# Mutating a nanobody against target 55

Sequence of the target, 55: MGLVTNLEIRINSIQFVDDERVNVRFQGVDQEGQINLNGYVVATQMEYFQNAGMDPLKELVKQKIVERIEGTGVEEEGAAE

Starting nanobody, numbered sequentially rather than by an antibody scheme: DVQLVESGGGLVHPGGSLRLSCAASGRTSGLGVMGWFRQAPGKDREFVAAIILSSDRTYYADSVQGRFTISRDNDKNSVYLQMNSLKPEDTAVYYCAAMEFDPKTGYYSQFNYWGRGTQVTVSS

Structure prediction before any mutation:
């Protein structure tokens, strides 16, 4: 899609934390090699399985990284509004 | 090294049932999750069901919840998918897949092992 520089994501390993949550460990490098990220994102077990074993898992990881950076990923948080 | 072989696919009328089997061979003691995916012609492969082998906890796609049941035998070498109330939209190649568990780290691989698939056709 055009000239978009994407973070290249590699999924390293999976950890089932509890009955609801999965840590997806990744390594990410931008195409120019200037940014190198290592860490994990948290998904629900259903989010993980719906995307597992397929290219969309990398997109799920990218989405969660962006949500973490922008602070937009809070879905079940107890804040009233 | 692990090999997965699916069987039990076939042709069935809507409302019918089929039971798929997946036999694992090779280094099966390291497997931690087994599951089923499917791919219809012209569509992306999608998740169907999974079972966590240490806990027997199961997960299902919304489209099959209540109709399909994943199970396994006691030795962890085989998993099954009981498919009831089959619909034409269930027509697909069904793939068995597995994730390894590393007890030293407590981490799983991705679904790295895949079978060749078995065809399920639901024809009205």
């Amino acid at each position: 899609m055009g000239l978009v520089t994407n973070l290249e994501i590699r999924i390293n390993s999976i950890q089932f934390v509890d009955d609801e949550r999965v840590n997806v460990r990744f390594q990410g490098v931008d195409q120019e090699g200037q940014i190198n990220l290592n860490g994990y994102v948290v998904a629900t077990q259903m989010e993980y399985f719906q995307n597992a074993g397929m290219d969309p898992l990398k997109e799920l990881v990218k989405q969660k990284i962006v949500e973490r950076i922008e602070g937009t990923g809070v879905e079940e948080e107890g804040a009233a509004e | 090294d692990v090999q997965l072989v699916e069987s039990g696919g076939g042709l069935v009328h809507p409302g019918g049932s089929l039971r798929l089997s997946c036999a694992a061979s090779g280094r099966t003691s390291g497997l931690g999750v087994m599951g089923w995916f499917r791919q219809a012609p012209g569509k992306d492969r999608e998740f169907v069901a999974a079972i966590i082998l240490s806990s027997d906890r199961t997960y299902y796609a919304d489209s099959v919840q209540g109709r399909f049941t994943i199970s396994r035998d006691n030795d962890k070498n085989s998993v099954y998918l009981q498919m009831n109330s089959l619909k034409p939209e269930d027509t697909a190649v069904y793939y068995c897949a597995a994730m390894e568990f590393d007890p030293k780290t407590g981490y799983y691989s991705q679904f790295n092992y895949w079978g060749r698939g078995t065809q399920v056709t639901v024809s009205s």

All structures and outcomes here are computed predictions about the binding interface, not measurements.

## Round 1: R to S at 57, Y to H at 107, Y to G at 108

Given these three mutations, the model expects diminished binding. In the binder's CDR2, S57 gives up a salt bridge to target D19. In CDR3, H107 keeps target Q15 but loses S13, while G108 retains a backbone hydrogen bond to target I14 without the tyrosine's packing against I14 and F16. New contacts elsewhere, with target Q15, F16 and Q50, apparently fail to compensate. The starting nanobody remains the parent sequence.

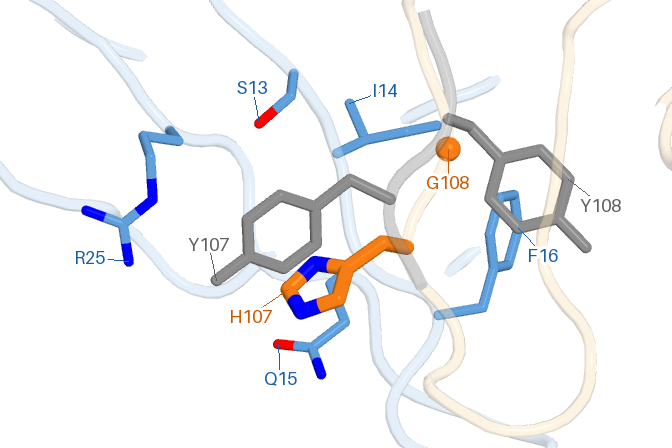
Y to H at position 107 and Y to G at 108, old side chains gray and new ones orange, with target S13 to F16 and R25 in blue. Only one of the repeated predictions is pictured each time, with dashes for its possible hydrogen bonds; the text goes by what most predictions agree on, which may be fewer bonds.

## Round 2: M to L at 99

Assuming the binder acquires M to L at position 99, the complex is predicted to be far less stable. M99, in CDR3, lies against target I14, F16 and Y48, and the variant cannot be placed reliably. Branched leucine may fit poorly where flexible methionine threads between hydrophobic groups.

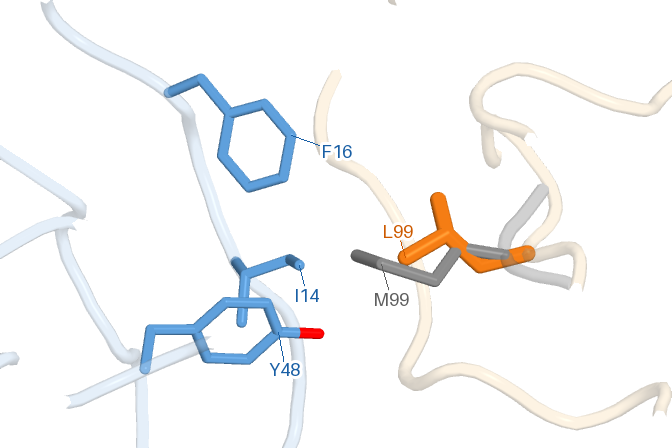
M to L at position 99, with target I14, F16 and Y48.

## Round 3: V to Y at 33, R to I at 57, Y to F at 107

Together these mutations probably impair binding severely, and the model finds no dependable arrangement for the complex. In the parent, V33 of CDR1 meets target F16 and F49, R57 pairs with target D19, and Y107 rests on target S13 and Q15. Crowding by the larger Y33 is plausible but not isolated.

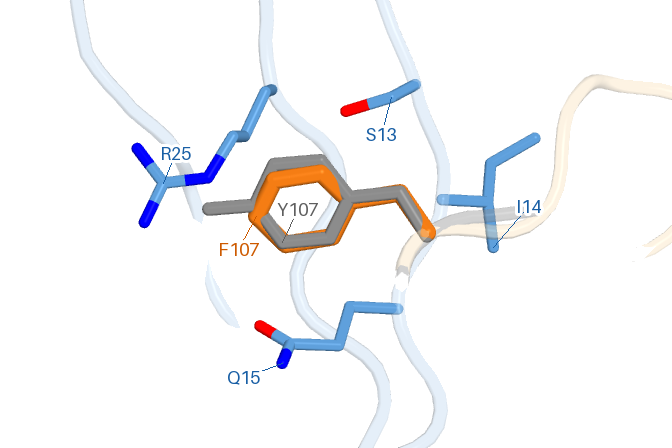
Y to F at position 107, with target S13, I14, Q15 and R25.

## Round 4: I to V at 52, Y to H at 59, Q to M at 110

Modeling suggests that, with these mutations, the binder loses affinity. V52 still touches target F16, and H59 keeps the hydrogen bond to target Q45 and contact with F49 but loses M46. M110 reaches beyond target I11 to M54 and L57, yet that added hydrophobic contact does not rescue the combination.

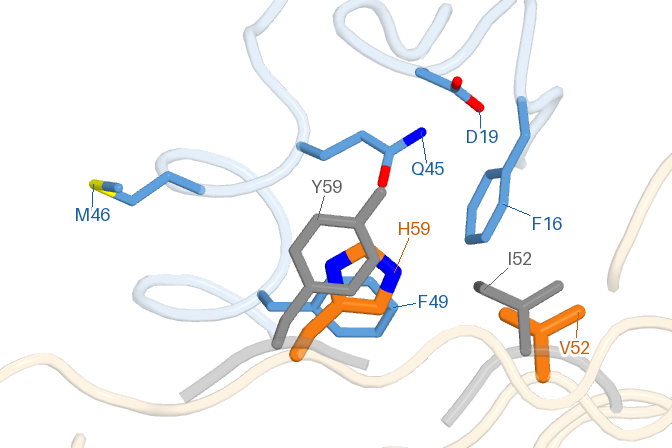
Y to H at position 59 and I to V at 52, with target F16, Q45, M46 and F49.

## Round 5: G to P at 106

For the variant with G to P at position 106, predicted affinity falls sharply. The glycine only grazes target Q15, so contacts do not explain why the binding mode becomes uncertain. Proline may forbid a backbone shape that CDR3 needs.

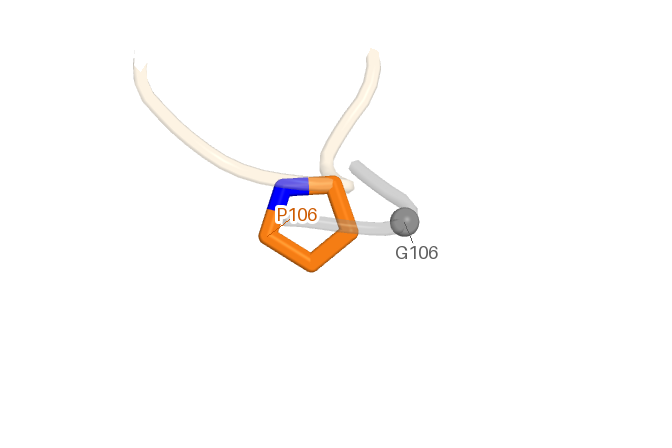
G to P at position 106, with no target residue close enough to show.

## Round 6: I to E at 52, R to M at 57, Y to R at 107

This triple mutant shows diminished binding in the model. E52 loses target F16, M57 loses target D19, and binder Y59 slips off target M46. R107 keeps target S13 and Q15 but brings its positive charge close to target R25, so repulsion may add to those losses.

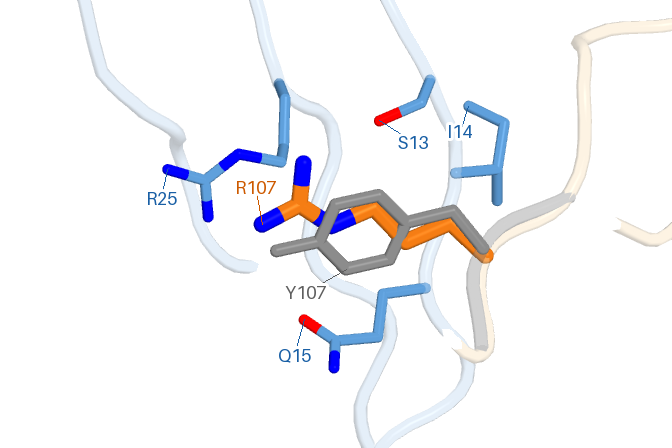
Y to R at position 107, with target S13, Q15 and R25.

## Round 7: Y to R at 107, Y to D at 108, S to N at 109

Given these CDR3 mutations, the model expects greatly diminished binding and offers no trustworthy complex. The parent's tyrosines cover the target strand from S13 to F16, while its S109 scarcely reaches I14. Aspartate beside hydrophobic residues and arginine near target R25 could both be costly.

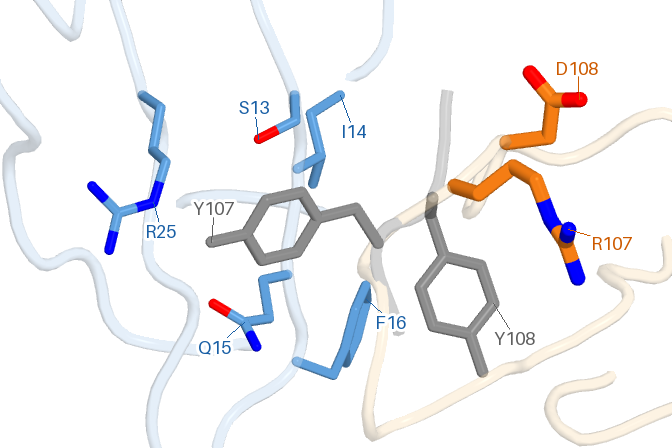
Y to R at position 107 and Y to D at 108, with target S13 to F16 and R25.

## Round 8: R to H at 57, Y to A at 59, F to Y at 111

Assuming the binder acquires these mutations, the predicted complex is far less stable, and its geometry is unresolved. Alanine removes the ring that meets target Q45, M46 and F49, and histidine probably weakens the pairing with target D19. Y111 adds a hydroxyl where phenylalanine meets the nonpolar target residues F49 and A52. Any of these could contribute.

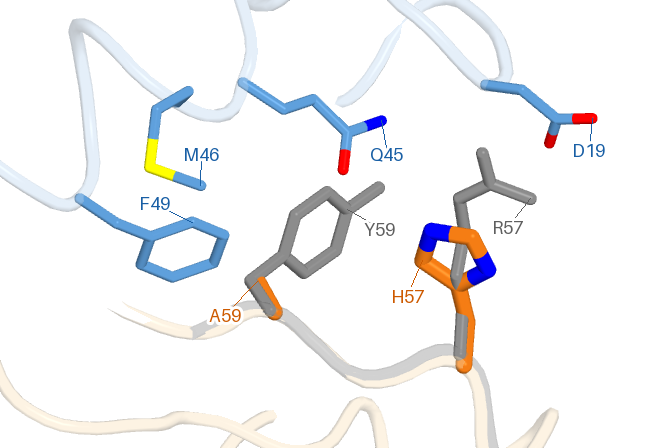
Y to A at position 59 and R to H at 57, laid onto the parent's pose, with target D19, Q45, M46 and F49.

## Round 9: Y to W at 108

Y to W at position 108 is predicted to impair binding greatly. Y108 pairs its backbone with target I14 and lays its ring against I14 and F16, whereas the variant has no reliable placement. Tryptophan is aromatic too, so its size or shape is the likely difficulty.

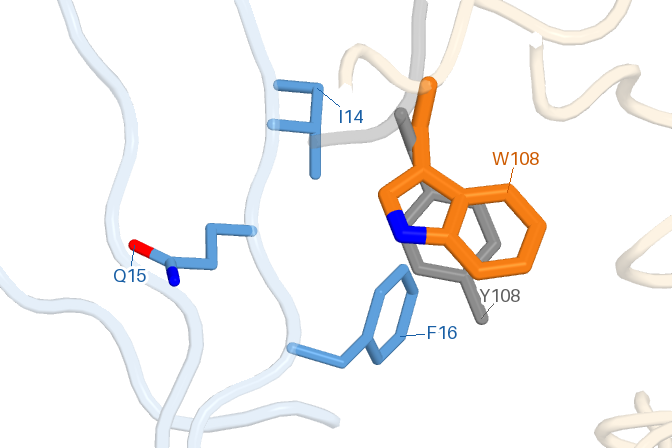
Y to W at position 108, with target I14, Q15 and F16.

## Round 10: A to F at 50

Modeling suggests that, upon A to F at position 50, the binder loses much of its affinity. The methyl group of this CDR2 alanine sits directly against target F49. A phenyl ring probably has no room there, consistent with the lack of a convincing bound structure.

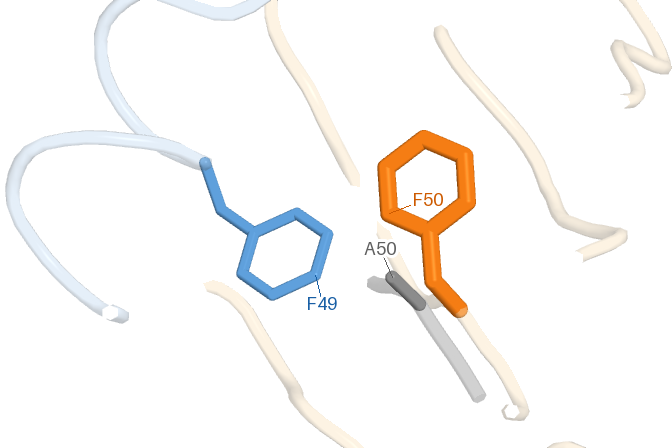
A to F at position 50, with target F49.

## Round 11: I to R at 52

For the variant with I to R at position 52, predicted affinity stays about level. Arginine still contacts target F16, perhaps through its aliphatic stem, although binder Y59 loses target M46. The position appears tolerant, and the parent sequence is still the starting one.

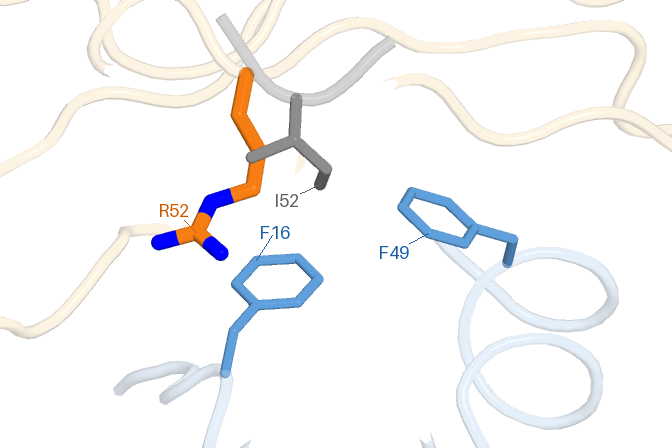
I to R at position 52, with target F16 and F49.

## Round 12: Q to D at 110

The mutant with Q to D at position 110 shows enhanced binding in the model. Glutamine leans on target I11, whereas aspartate forms hydrogen bonds to target Y48 and the backbone of G53. The short carboxylate seems well placed to accept these bonds where the target's helix gives way to a loop. This variant becomes the parent sequence.

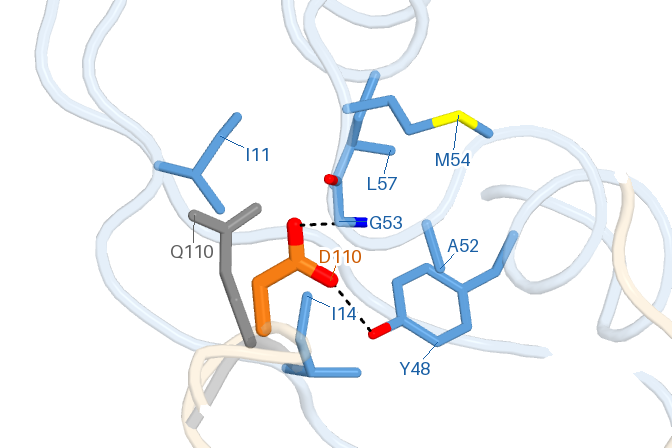
Q to D at position 110, with target I11, Y48, G53 and their neighbors.

## Round 13: F to Y at 101

Given F to Y at position 101, the model expects essentially unaltered binding. Neither ring makes lasting contact with the target from this CDR3 position, so the hydroxyl presumably has little to act on. The mutation is not kept.

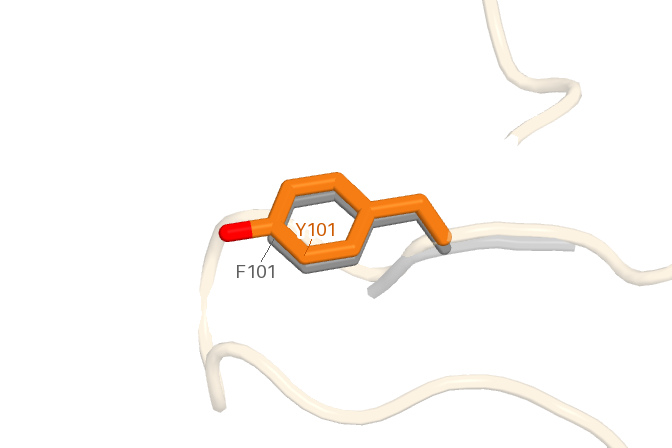
F to Y at position 101, with no target residue near enough to draw.

## Round 14: R to Q at 57, Y to V at 108, F to G at 111

With these mutations, the complex is expected to be far less stable, and no clear binding mode emerges. Glutamine removes the charge facing target D19. The other changes strip CDR3 of the rings that meet target F16 and F49, probably hollowing out the hydrophobic interface.

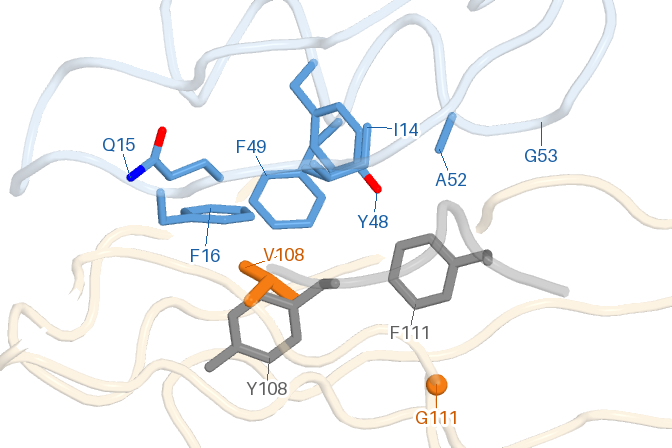
Y to V at position 108 and F to G at 111, with target I14, F16, Y48, F49 and A52.

## Round 15: Y to S at 108

Y to S at position 108 severely impairs predicted binding. Serine keeps the backbone hydrogen bond to target I14, but the ring's contacts with I14 and F16 vanish, and binder M99 also loses I14. Backbone pairing alone seems insufficient. The contacts do not settle why glycine here costs less in round 1, where other residues also differ.

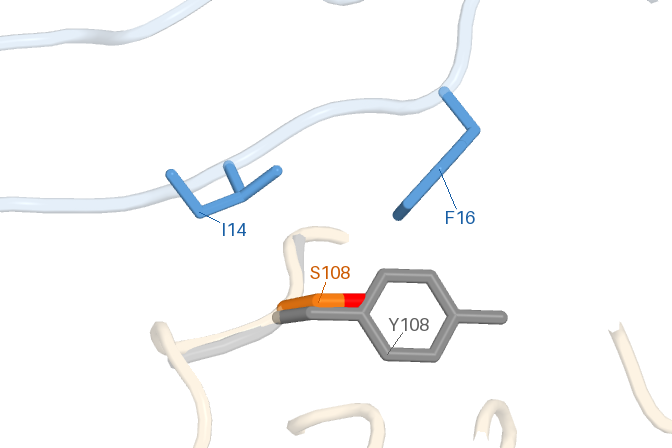
Y to S at position 108, with target I14 and F16.

## Round 16: V to I at 33, Y to W at 59, Y to E at 107

Modeling suggests that, with these mutations, the binder gains affinity. I33 keeps contact with target F16. W59 preserves the hydrogen bond to target Q45 and contact with F49, and its larger ring also reaches F16. Where the parent's Y107 simply lies against target S13, Q15 and R25, E107 adds a hydrogen bond to S13 and a salt bridge to R25.

Nearby, binder R57 gains a hydrogen bond to target Q45, while binder I52 and M99 withdraw from target F16, and M99 from I14 as well. Charge pairing and broader aromatic contact are plausible causes, but no mutation can be credited alone. All three enter the parent sequence.

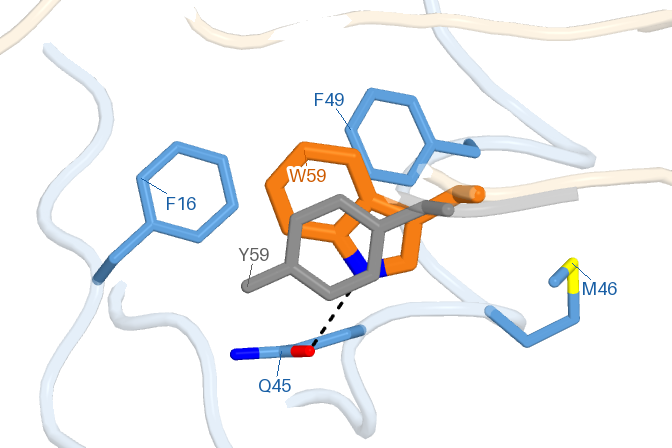
Y to W at position 59, with target F16, Q45, M46 and F49.

## Round 17: Y to V at 108

For the variant with Y to V at position 108, predicted affinity falls steeply relative to the new parent. Tyrosine supplies the backbone bond to target I14 and contact with F16, and with valine the complex cannot be modeled with confidence. Hydrophobicity alone apparently cannot replace the ring's reach and flat shape.

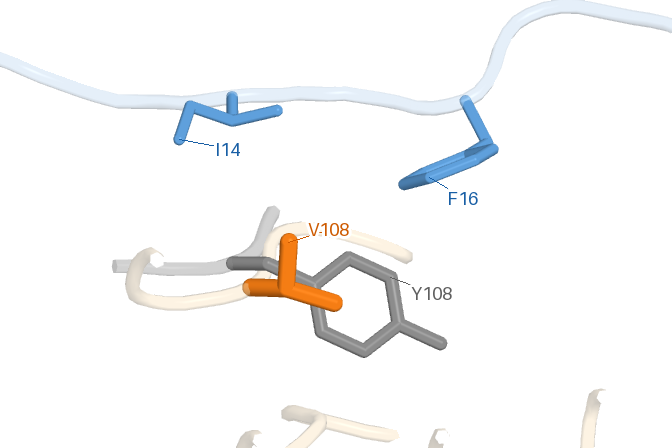
Y to V at position 108, with target I14 and F16.

## Round 18: E to A at 107, Y to F at 108, F to L at 111

This triple mutant shows greatly diminished binding in the model. A107 loses the hydrogen bond to target S13 and the salt bridge to R25, and L111 keeps target A52 but not F49. F108 retains the backbone bond and touches target I14 and F16. The lost contacts point toward positions 107 and 111, though a role for the tyrosine hydroxyl is not excluded. The parent stands.

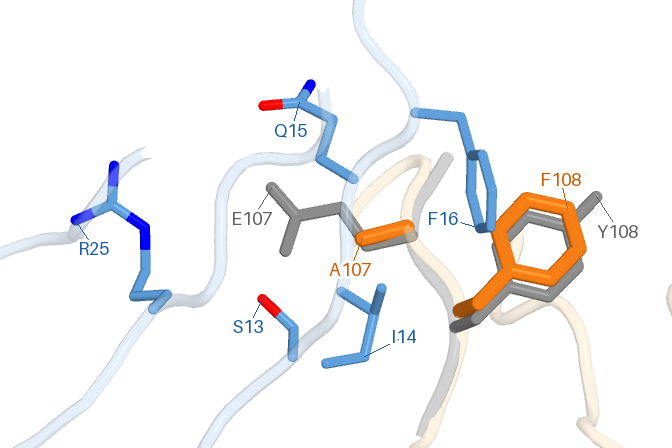
E to A at position 107 and Y to F at 108, with target S13 to F16 and R25.

## Round 19: I to N at 52, R to K at 57, S to T at 109

Given these mutations, the model expects improved binding. Position 52 has no persistent target contact before or after. K57 only brushes target D19 and Q45, giving up arginine's salt bridge and hydrogen bonds, and T109 skims target I14 and Y48. Binder M99 regains target I14, but otherwise the contacts do not explain the gain. The D19 salt bridge appears dispensable in this setting, and all three mutations are kept.

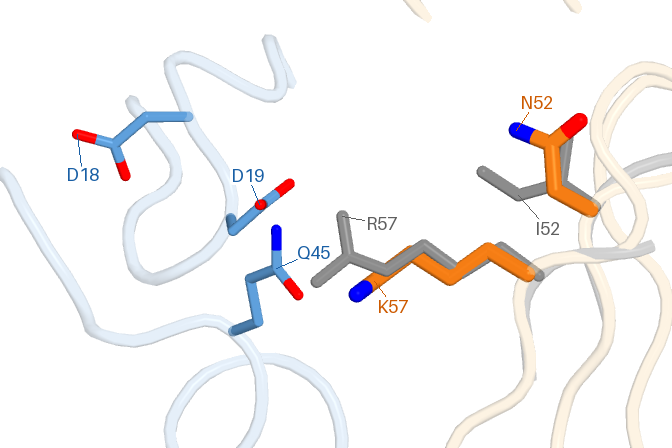
R to K at position 57 and I to N at 52, with target D18, D19 and Q45.

## The resulting nanobody

The best design carries the mutations of rounds 12, 16 and 19. It is predicted to bind far better than the starting nanobody, through a confidently modeled interface.

Its sequence: DVQLVESGGGLVHPGGSLRLSCAASGRTSGLGIMGWFRQAPGKDREFVAAINLSSDKTWYADSVQGRFTISRDNDKNSVYLQMNSLKPEDTAVYYCAAMEFDPKTGEYTDFNYWGRGTQVTVSS

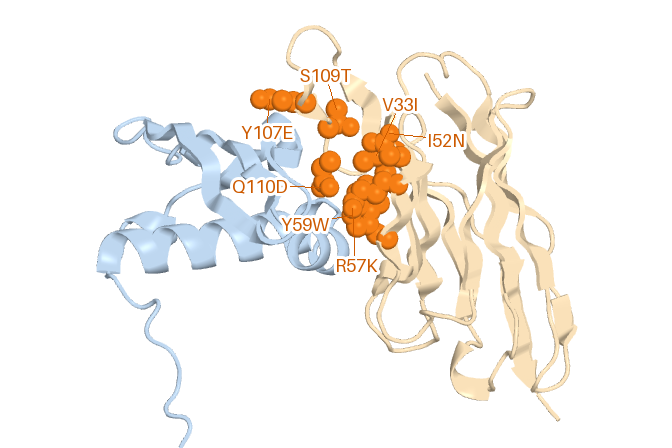
The whole final complex, with the target pale blue, the binder pale orange and side chains that differ from the start as orange spheres.

## What the target asks of a binder

The predictions favor a closely fitted hydrophobic surface over target I14, F16, Y48 and F49. On the binder, this means tyrosine at 108, with its backbone paired to target I14, flexible methionine at 99 and a small residue at 50. Tryptophan at 59, phenylalanine at 111 and isoleucine at 33 complete it, though their evidence comes from combined mutations. The unmutated framework residues F37, R45 and F47 add contacts around target M46, F49 and A52.

Around this surface, the predictions favor acidic side chains: aspartate at 110 for hydrogen bonds to target Y48 and G53 and, less directly established, glutamate at 107 facing target S13 and R25. Binder positions 52 and 101 allow some variation, and 57 need not form a salt bridge.

They disfavor bulk at 50, leucine at 99, proline in place of glycine at 106, and either small side chains or tryptophan at 108. Combinations that put a positive charge at 107 or replace F111 also fare poorly.